The target is IbpA, a molecular chaperone of the HSP20 small heat-shock protein family, from an unclassified Brevibacterium. Its binding site is largely helical, with neighbouring strands and a loop contributing, and it mixes hydrophobic and charged side chains.

Target sequence, possibly a single domain: MKETTRDSDVSRLQDLIDHSHLKSIDYYEVSARRFESESPAGESGNVSIDLAVRSDESEFGIRLTGTADFPQGQATVSVAGEYEAEDGFVVHERTVRHFANEVGVMTVLPYLREGVATITAKVFGSPVHLPIIPRGEITIDLEDPDSRESD

Starting minibinder, 89 residues: MDFEKALQEIMEKYGVSEEEIKEKALELVNDFPGIRYFFKDKGLSPEEMVELLFKLMAGGIELPPIEQSFLEDIKAYFIYKLEQKLKNQ

All structures and outcomes here are computed, with binding judged from predicted interfaces rather than measured.

The binder's helix 3 initially faces target Leu13, Gln14, Ile17, Ser20, Tyr83, Phe99, Glu102 and Val103. Its helix 5 lies along target Met106, Pro110, Tyr111, Arg113 and Glu114, and reaches the loop from Ile132 to Arg135. Each design mutates the template, meaning the best binder so far, and is compared with it.

## Design 1: p.Tyr37Asn and p.Glu72Arg

Against the template, this variant is predicted to bind far more weakly. Binder Tyr37, in helix 3, packs against target Ile17, Tyr83, Phe99 and Val103 and hydrogen-bonds to Ser20, while binder Glu72, in helix 5, only grazes target Ile132. The variant has no reliable pose. Replacing a large ring with a small amide is the likelier cause, although the mutations are not separated.

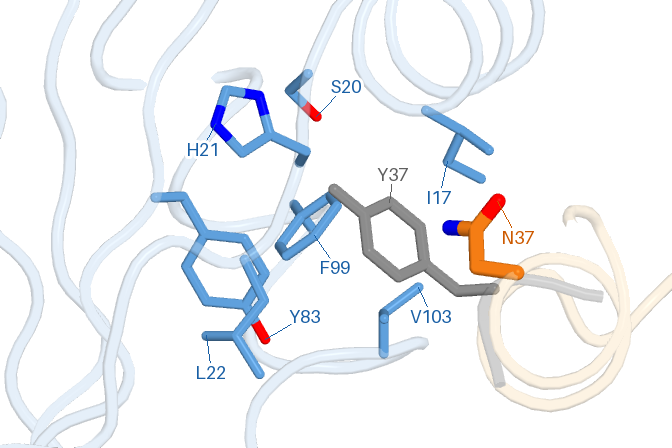
Binder p.Tyr37Asn, laid onto the template's pose near target Ile17, Tyr83 and Phe99, with the old side chain gray, the new one orange and target residues blue. The close-ups each come from a single predicted structure, whose polar contacts are dashed; the description keeps to bonds found in a majority of the models.

## Design 2: p.Tyr37Ile and p.Lys40His

Predicted affinity declines steeply, and the binder cannot be placed with confidence. Isoleucine is hydrophobic but lacks the reach and flat face of tyrosine. Histidine, being shorter than lysine, may also miss the hydrogen bonds that binder loop residue Lys40 makes to the backbone of target Ile17 and Ser20. Either change could be responsible.

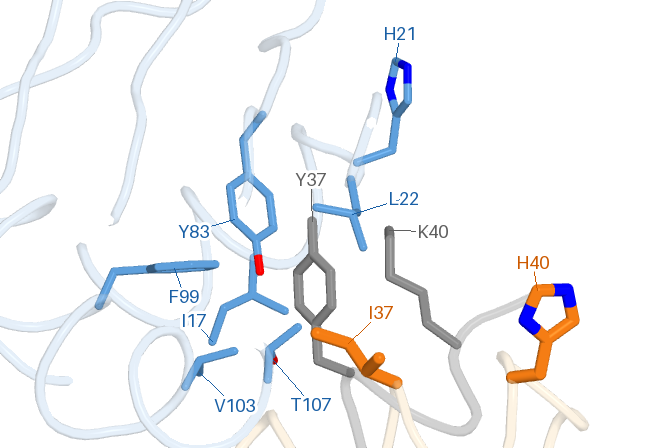
Binder p.Tyr37Ile and p.Lys40His beside target Ile17, His21, Tyr83 and Phe99.

## Design 3: p.Asp73Glu

With this mutation, modelled binding comes out weaker than the template's. Binder Asp73, in helix 5, forms a salt bridge with target Arg113 and a hydrogen bond to the Ile133 backbone. Glutamate keeps the charge, yet no dependable pose emerges, suggesting that one extra methylene misplaces the carboxylate.

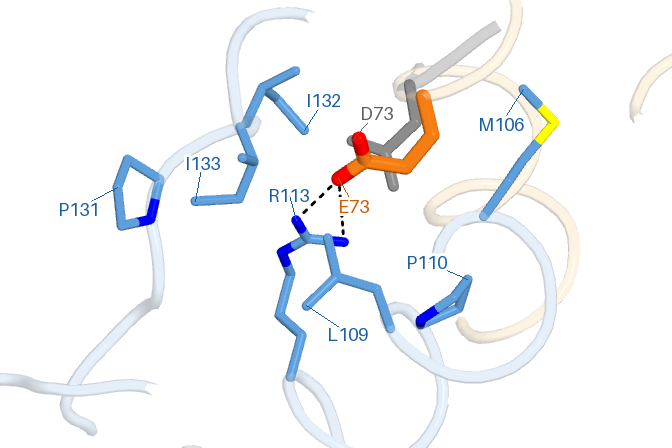
Binder p.Asp73Glu near target Arg113, Ile132 and Ile133.

## Design 4: p.Ser69Asp and p.Glu72Ala

This variant is expected to bind the target much worse, and its placement is uncertain. Binder Ser69, in helix 5, rests against target Pro110 and hydrogen-bonds to Arg113. An acid might seem a natural partner for arginine, but it may fit poorly so close to the proline. The change at binder position 72 could also contribute.

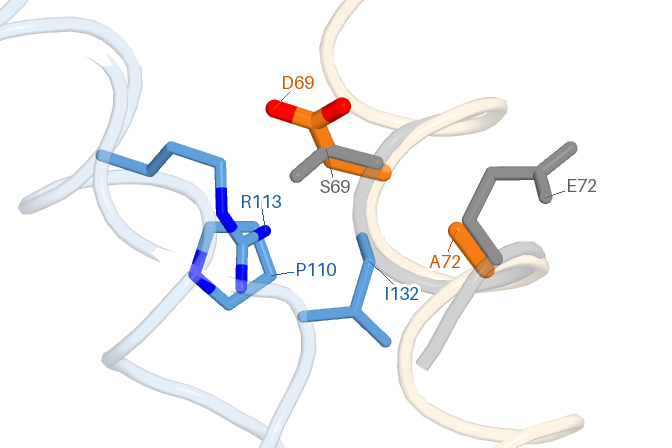
Binder p.Ser69Asp and p.Glu72Ala with target Pro110, Arg113 and Ile132.

## Design 5: p.Asp73Phe

The prediction here is that binding goes down. Phenylalanine can supply neither the salt bridge to target Arg113 nor the hydrogen bond to Ile133, and no convincing complex results. Together with design 3, this suggests that both charge and size matter at binder position 73.

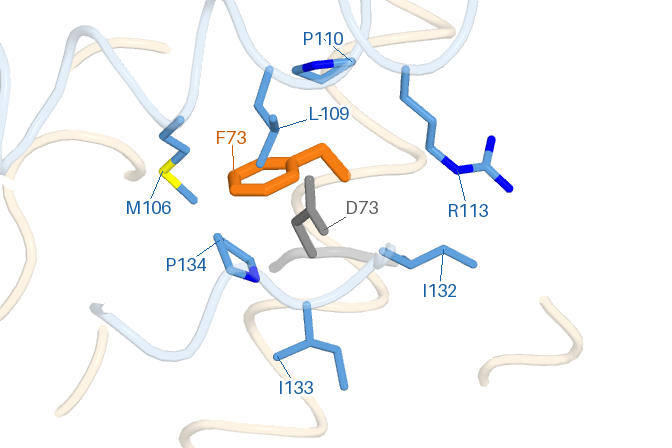
Binder p.Asp73Phe among target Leu109, Pro110, Arg113 and Ile133.

## Design 6: p.Ser69Glu

This variant probably binds less strongly, according to the prediction, and it lacks a trustworthy pose. The serine is now replaced alone, so it matters in its own right. Its small hydroxyl group plausibly reaches target Arg113 without crowding Pro110, whereas glutamate adds bulk and a negative charge near target Glu114.

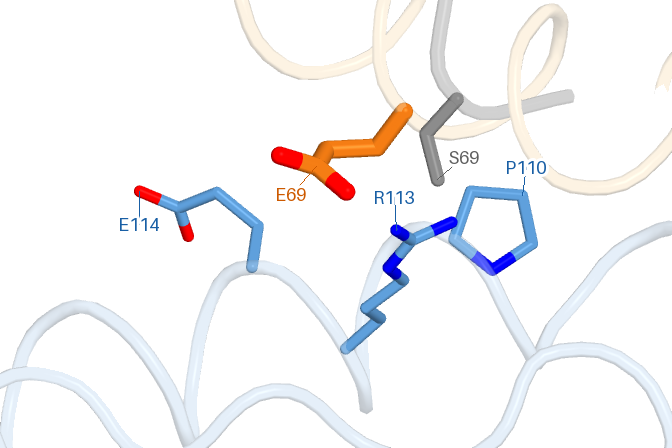
Binder p.Ser69Glu next to target Pro110, Arg113 and Glu114.

## Design 7: p.Tyr37Asp and p.Asp73Val

Set against the template, computed binding is far weaker, with no well-defined pose. One mutation puts a charge where a ring lay against target Ile17, Phe99 and Val103. The other removes the acid paired with target Arg113. Both helices are affected, so the loss cannot be apportioned.

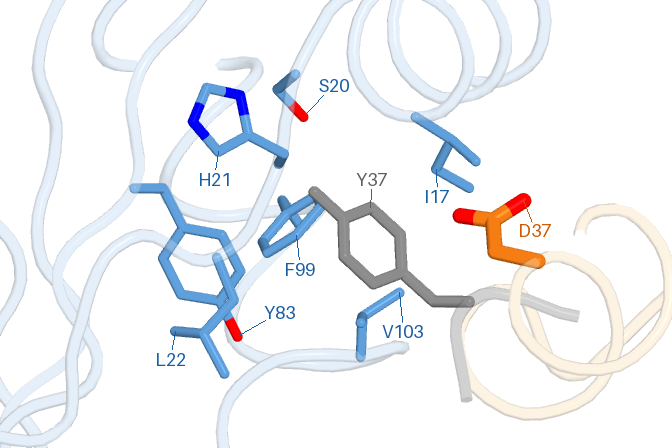
Binder p.Tyr37Asp, laid onto the template's pose, near target Ile17, Ser20, Tyr83 and Phe99.

## Design 8: p.Pro33Asp and p.Tyr77Glu

Predicted affinity improves on the template. In helix 3, binder Pro33 packs against target Leu13, Ile17 and Glu102. Asp33 gives up Leu13 and hydrogen-bonds to Gln14, although it sits close to the like charge of Glu102. In helix 5, binder Tyr77 has no consistent contact, whereas Glu77 touches target Met106 and Arg135 and hydrogen-bonds to the Arg135 backbone.

Elsewhere, binder Arg36 gains a salt bridge with target Asp18, while the hydrogen bonds from binder Lys40 to target Ile17 and from binder Asp73 to target Ile133 disappear. Neither mutation can take sole credit, and both enter the template.

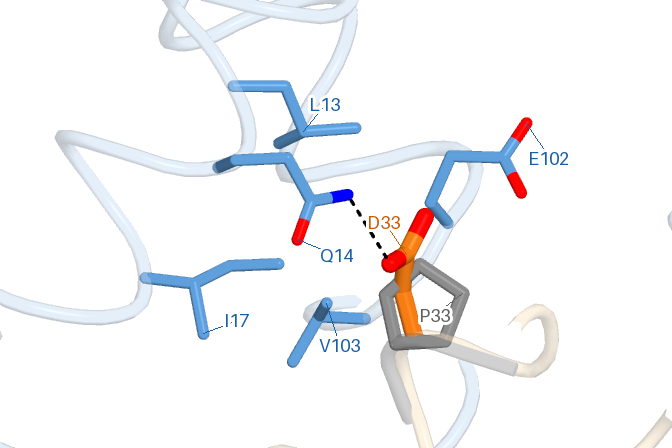
Binder p.Pro33Asp with target Leu13, Gln14, Ile17 and Glu102.

## Design 9: p.Ser69Gly and p.Glu72Leu

With this pair, expected binding comes out far weaker, and the docking is unreliable. Glycine has no hydroxyl for target Arg113 and tends to destabilize helices, so smallness alone may not suffice at binder position 69. The effect of Leu72, replacing a residue that only skims target Ile132, is not isolated.

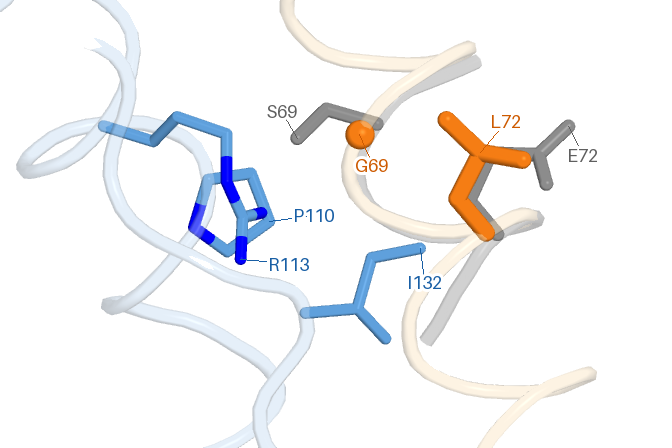
Binder p.Ser69Gly and p.Glu72Leu near target Pro110, Arg113 and Ile132.

## Design 10: p.Gly34Ala

This variant is predicted to bind the target better. Binder Gly34, in helix 3, makes a backbone-to-backbone hydrogen bond with target Glu102. Alanine keeps it and adds a methyl group against target Met106, and binder Lys40 regains its bond to the target Ile17 backbone. The extra packing, perhaps helped by alanine's preference for helices, is a plausible explanation. Ala34 joins the template.

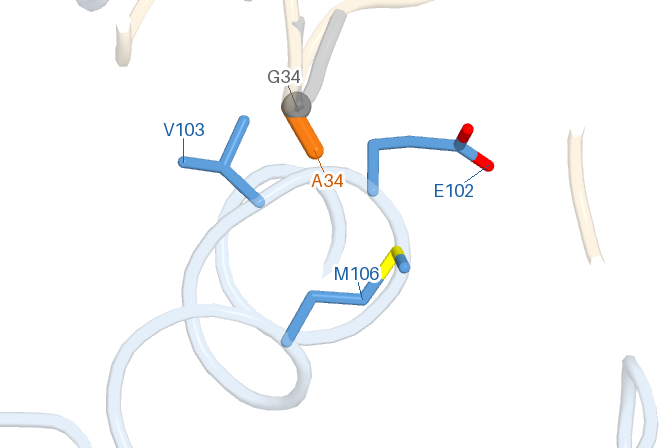
Binder p.Gly34Ala beside target Glu102, Val103 and Met106.

## Design 11: p.Asp33Val and p.Asp73Val

The computed verdict is that binding falls sharply, and no credible pose remains. Valine can reproduce neither the hydrogen bond from binder position 33 to target Gln14 nor the salt bridge from position 73 to target Arg113. Earlier results point toward position 73, but both may contribute.

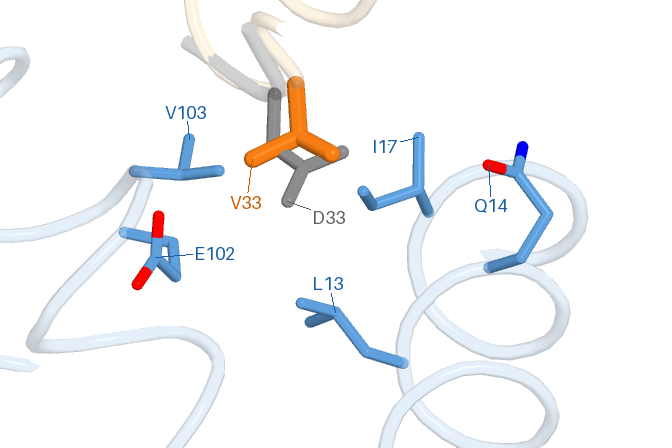
Binder p.Asp33Val near target Leu13, Gln14, Ile17 and Glu102.

## Design 12: p.Ala34Gly and p.Asp73Glu

The prediction suggests that this variant binds much less strongly, and leaves its position unresolved. Glycine removes the methyl group touching target Met106, while glutamate lengthens the acid facing target Arg113. Each substitution is already known to be the less favored choice in the predictions, from designs 10 and 3 respectively.

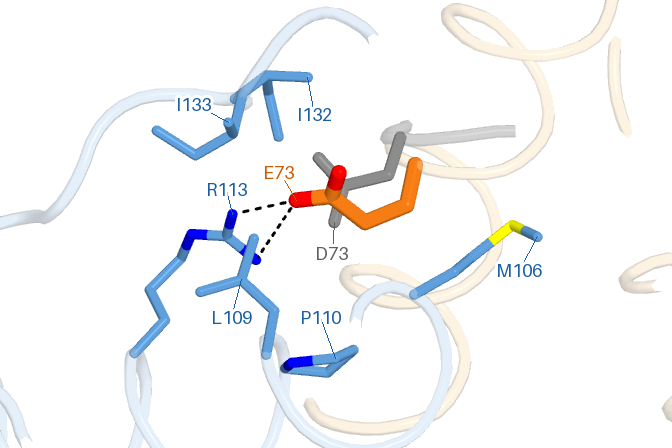
Binder p.Asp73Glu with target Met106, Pro110, Arg113 and Ile133.

## Design 13: p.Asp33Phe and p.Ile74Ala

Compared with the template, this variant is modelled as binding more tightly. Binder Phe33 packs across target Leu13, Gln14, Ile17 and Glu102, trading the aspartate's hydrogen bond for broader coverage and removing the like-charge pairing. In helix 5, binder Ile74 packs against target Met106, which Ala74 only brushes. Binder Arg36 loses its links to target Gln14 and Asp18.

The ring seems the likelier source of the gain, but neither mutation is tested alone. Both are carried forward.

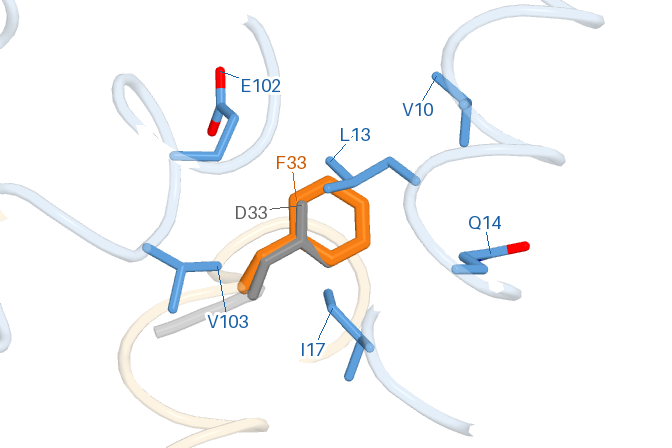
Binder p.Asp33Phe against target Leu13, Gln14, Ile17 and Glu102.

## Design 14: p.Phe33Leu and p.Ile66Lys

Predicted affinity drops far below the template's. Binder Leu33 still reaches target Leu13, Ile17 and Glu102, but not Gln14. In helix 5, Lys66 touches target Pro110 and Tyr111 as Ile66 does, though it brings a charge to that hydrophobic surface. Binder Arg36 recovers its hydrogen bond to target Gln14, and binder Tyr37 loses one to target Ser20. These modest shifts do not fully explain so large a fall.

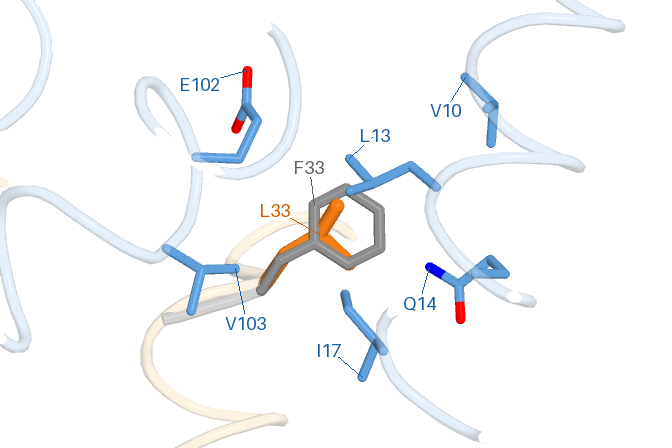
Binder p.Phe33Leu near target Leu13, Gln14, Ile17 and Glu102.

## Design 15: p.Ala76Gly and p.Tyr80Met

With these helix 5 mutations, computed binding comes out weaker. Binder Ala76 lightly touches target Ile132, and binder Tyr80 lies against target Arg135. Neither replacement holds a lasting contact, although binder Ile66 picks up target Glu114. An aromatic face may suit the arginine better than methionine does, and glycine may also loosen the helix.

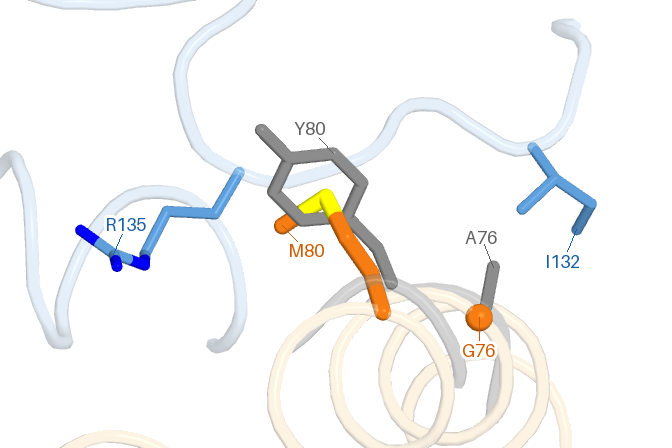
Binder p.Tyr80Met and p.Ala76Gly with target Ile132 and Arg135.

## Design 16: p.Phe70Ala

This variant is expected to bind the target far worse. Binder Phe70, in helix 5, packs against target Met106, whereas Ala70 touches Pro110 instead. A new contact between binder Ile66 and target Glu114 does not compensate. Since this is a single mutation, the ring appears central, probably by burying the methionine.

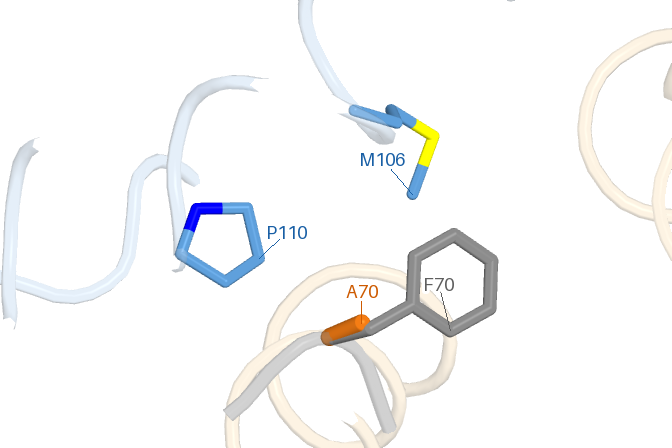
Binder p.Phe70Ala beside target Met106 and Pro110.

## Design 17: p.Ile66Val and p.Glu77Lys

The forecast for this pair is that binding is sharply down. The shorter binder Val66 keeps target Tyr111 but loses Pro110. Binder Lys77 gives up the glutamate's packing and backbone hydrogen bond with target Arg135, and just skims Met106. Repulsion between lysine and arginine is plausible, but the reduced packing at position 66 may matter too.

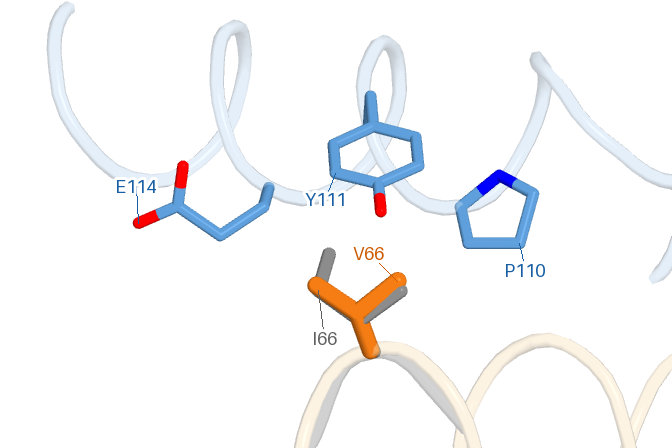
Binder p.Ile66Val near target Pro110, Tyr111 and Glu114.

## Design 18: p.Tyr37Phe

By prediction, this variant probably binds about as strongly as the template, which stays unchanged. Binder Phe37 loses the tyrosine's hydrogen bonds to target Ser20 and His21, but retains Ile17, Tyr83, Phe99 and Val103 and packs against His21. Binder Glu77 swaps its backbone hydrogen bond with target Arg135 for a salt bridge. Read alongside designs 1, 2 and 7, this suggests that the ring matters more than the hydroxyl.

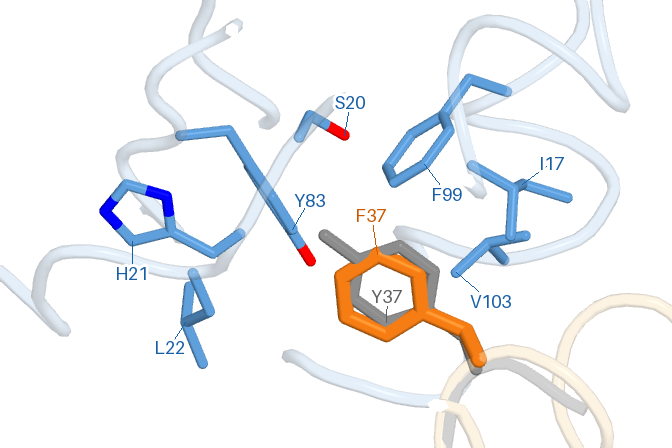
Binder p.Tyr37Phe among target Ile17, Ser20, His21, Tyr83, Phe99 and Val103.

## The resulting binder

The best overall is design 13, which differs from the start by p.Pro33Phe, p.Gly34Ala, p.Ile74Ala and p.Tyr77Glu. It is predicted to bind far better than the starting binder, with a confidently modelled interface.

Final sequence: MDFEKALQEIMEKYGVSEEEIKEKALELVNDFFAIRYFFKDKGLSPEEMVELLFKLMAGGIELPPIEQSFLEDAKAEFIYKLEQKLKNQ

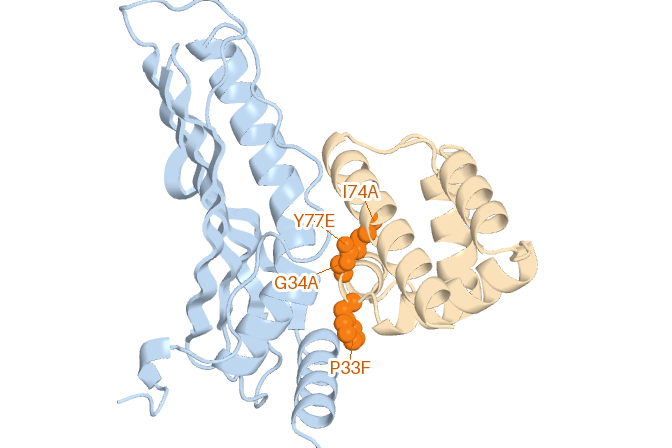
The whole final complex, with the target pale blue, the binder pale orange and side chains that differ from the start as orange spheres.

## What this target wants

On binder helix 3, the predictions favor an aromatic ring at position 37, either tyrosine or phenylalanine, against target Ile17, Tyr83, Phe99 and Val103. They favor alanine over glycine at 34, beside target Met106. Phenylalanine at 33, covering target Leu13 and Ile17, belongs to the best design, though its support comes from paired mutations.

On helix 5, they favor phenylalanine at 70 against target Met106, with serine at 69 and aspartate at 73 engaging target Arg113. Paired mutations lend more tentative support to isoleucine at 66 against target Pro110 and Tyr111, and to glutamate at 77 and tyrosine at 80 beside target Arg135.

The changes to avoid, on these predictions, are removing the ring at 37 or 70, introducing an acid at 69, and lengthening or neutralizing the acid at 73. Hydrophobic patches appear to want broad coverage, while target Arg113 appears to want short polar partners placed precisely.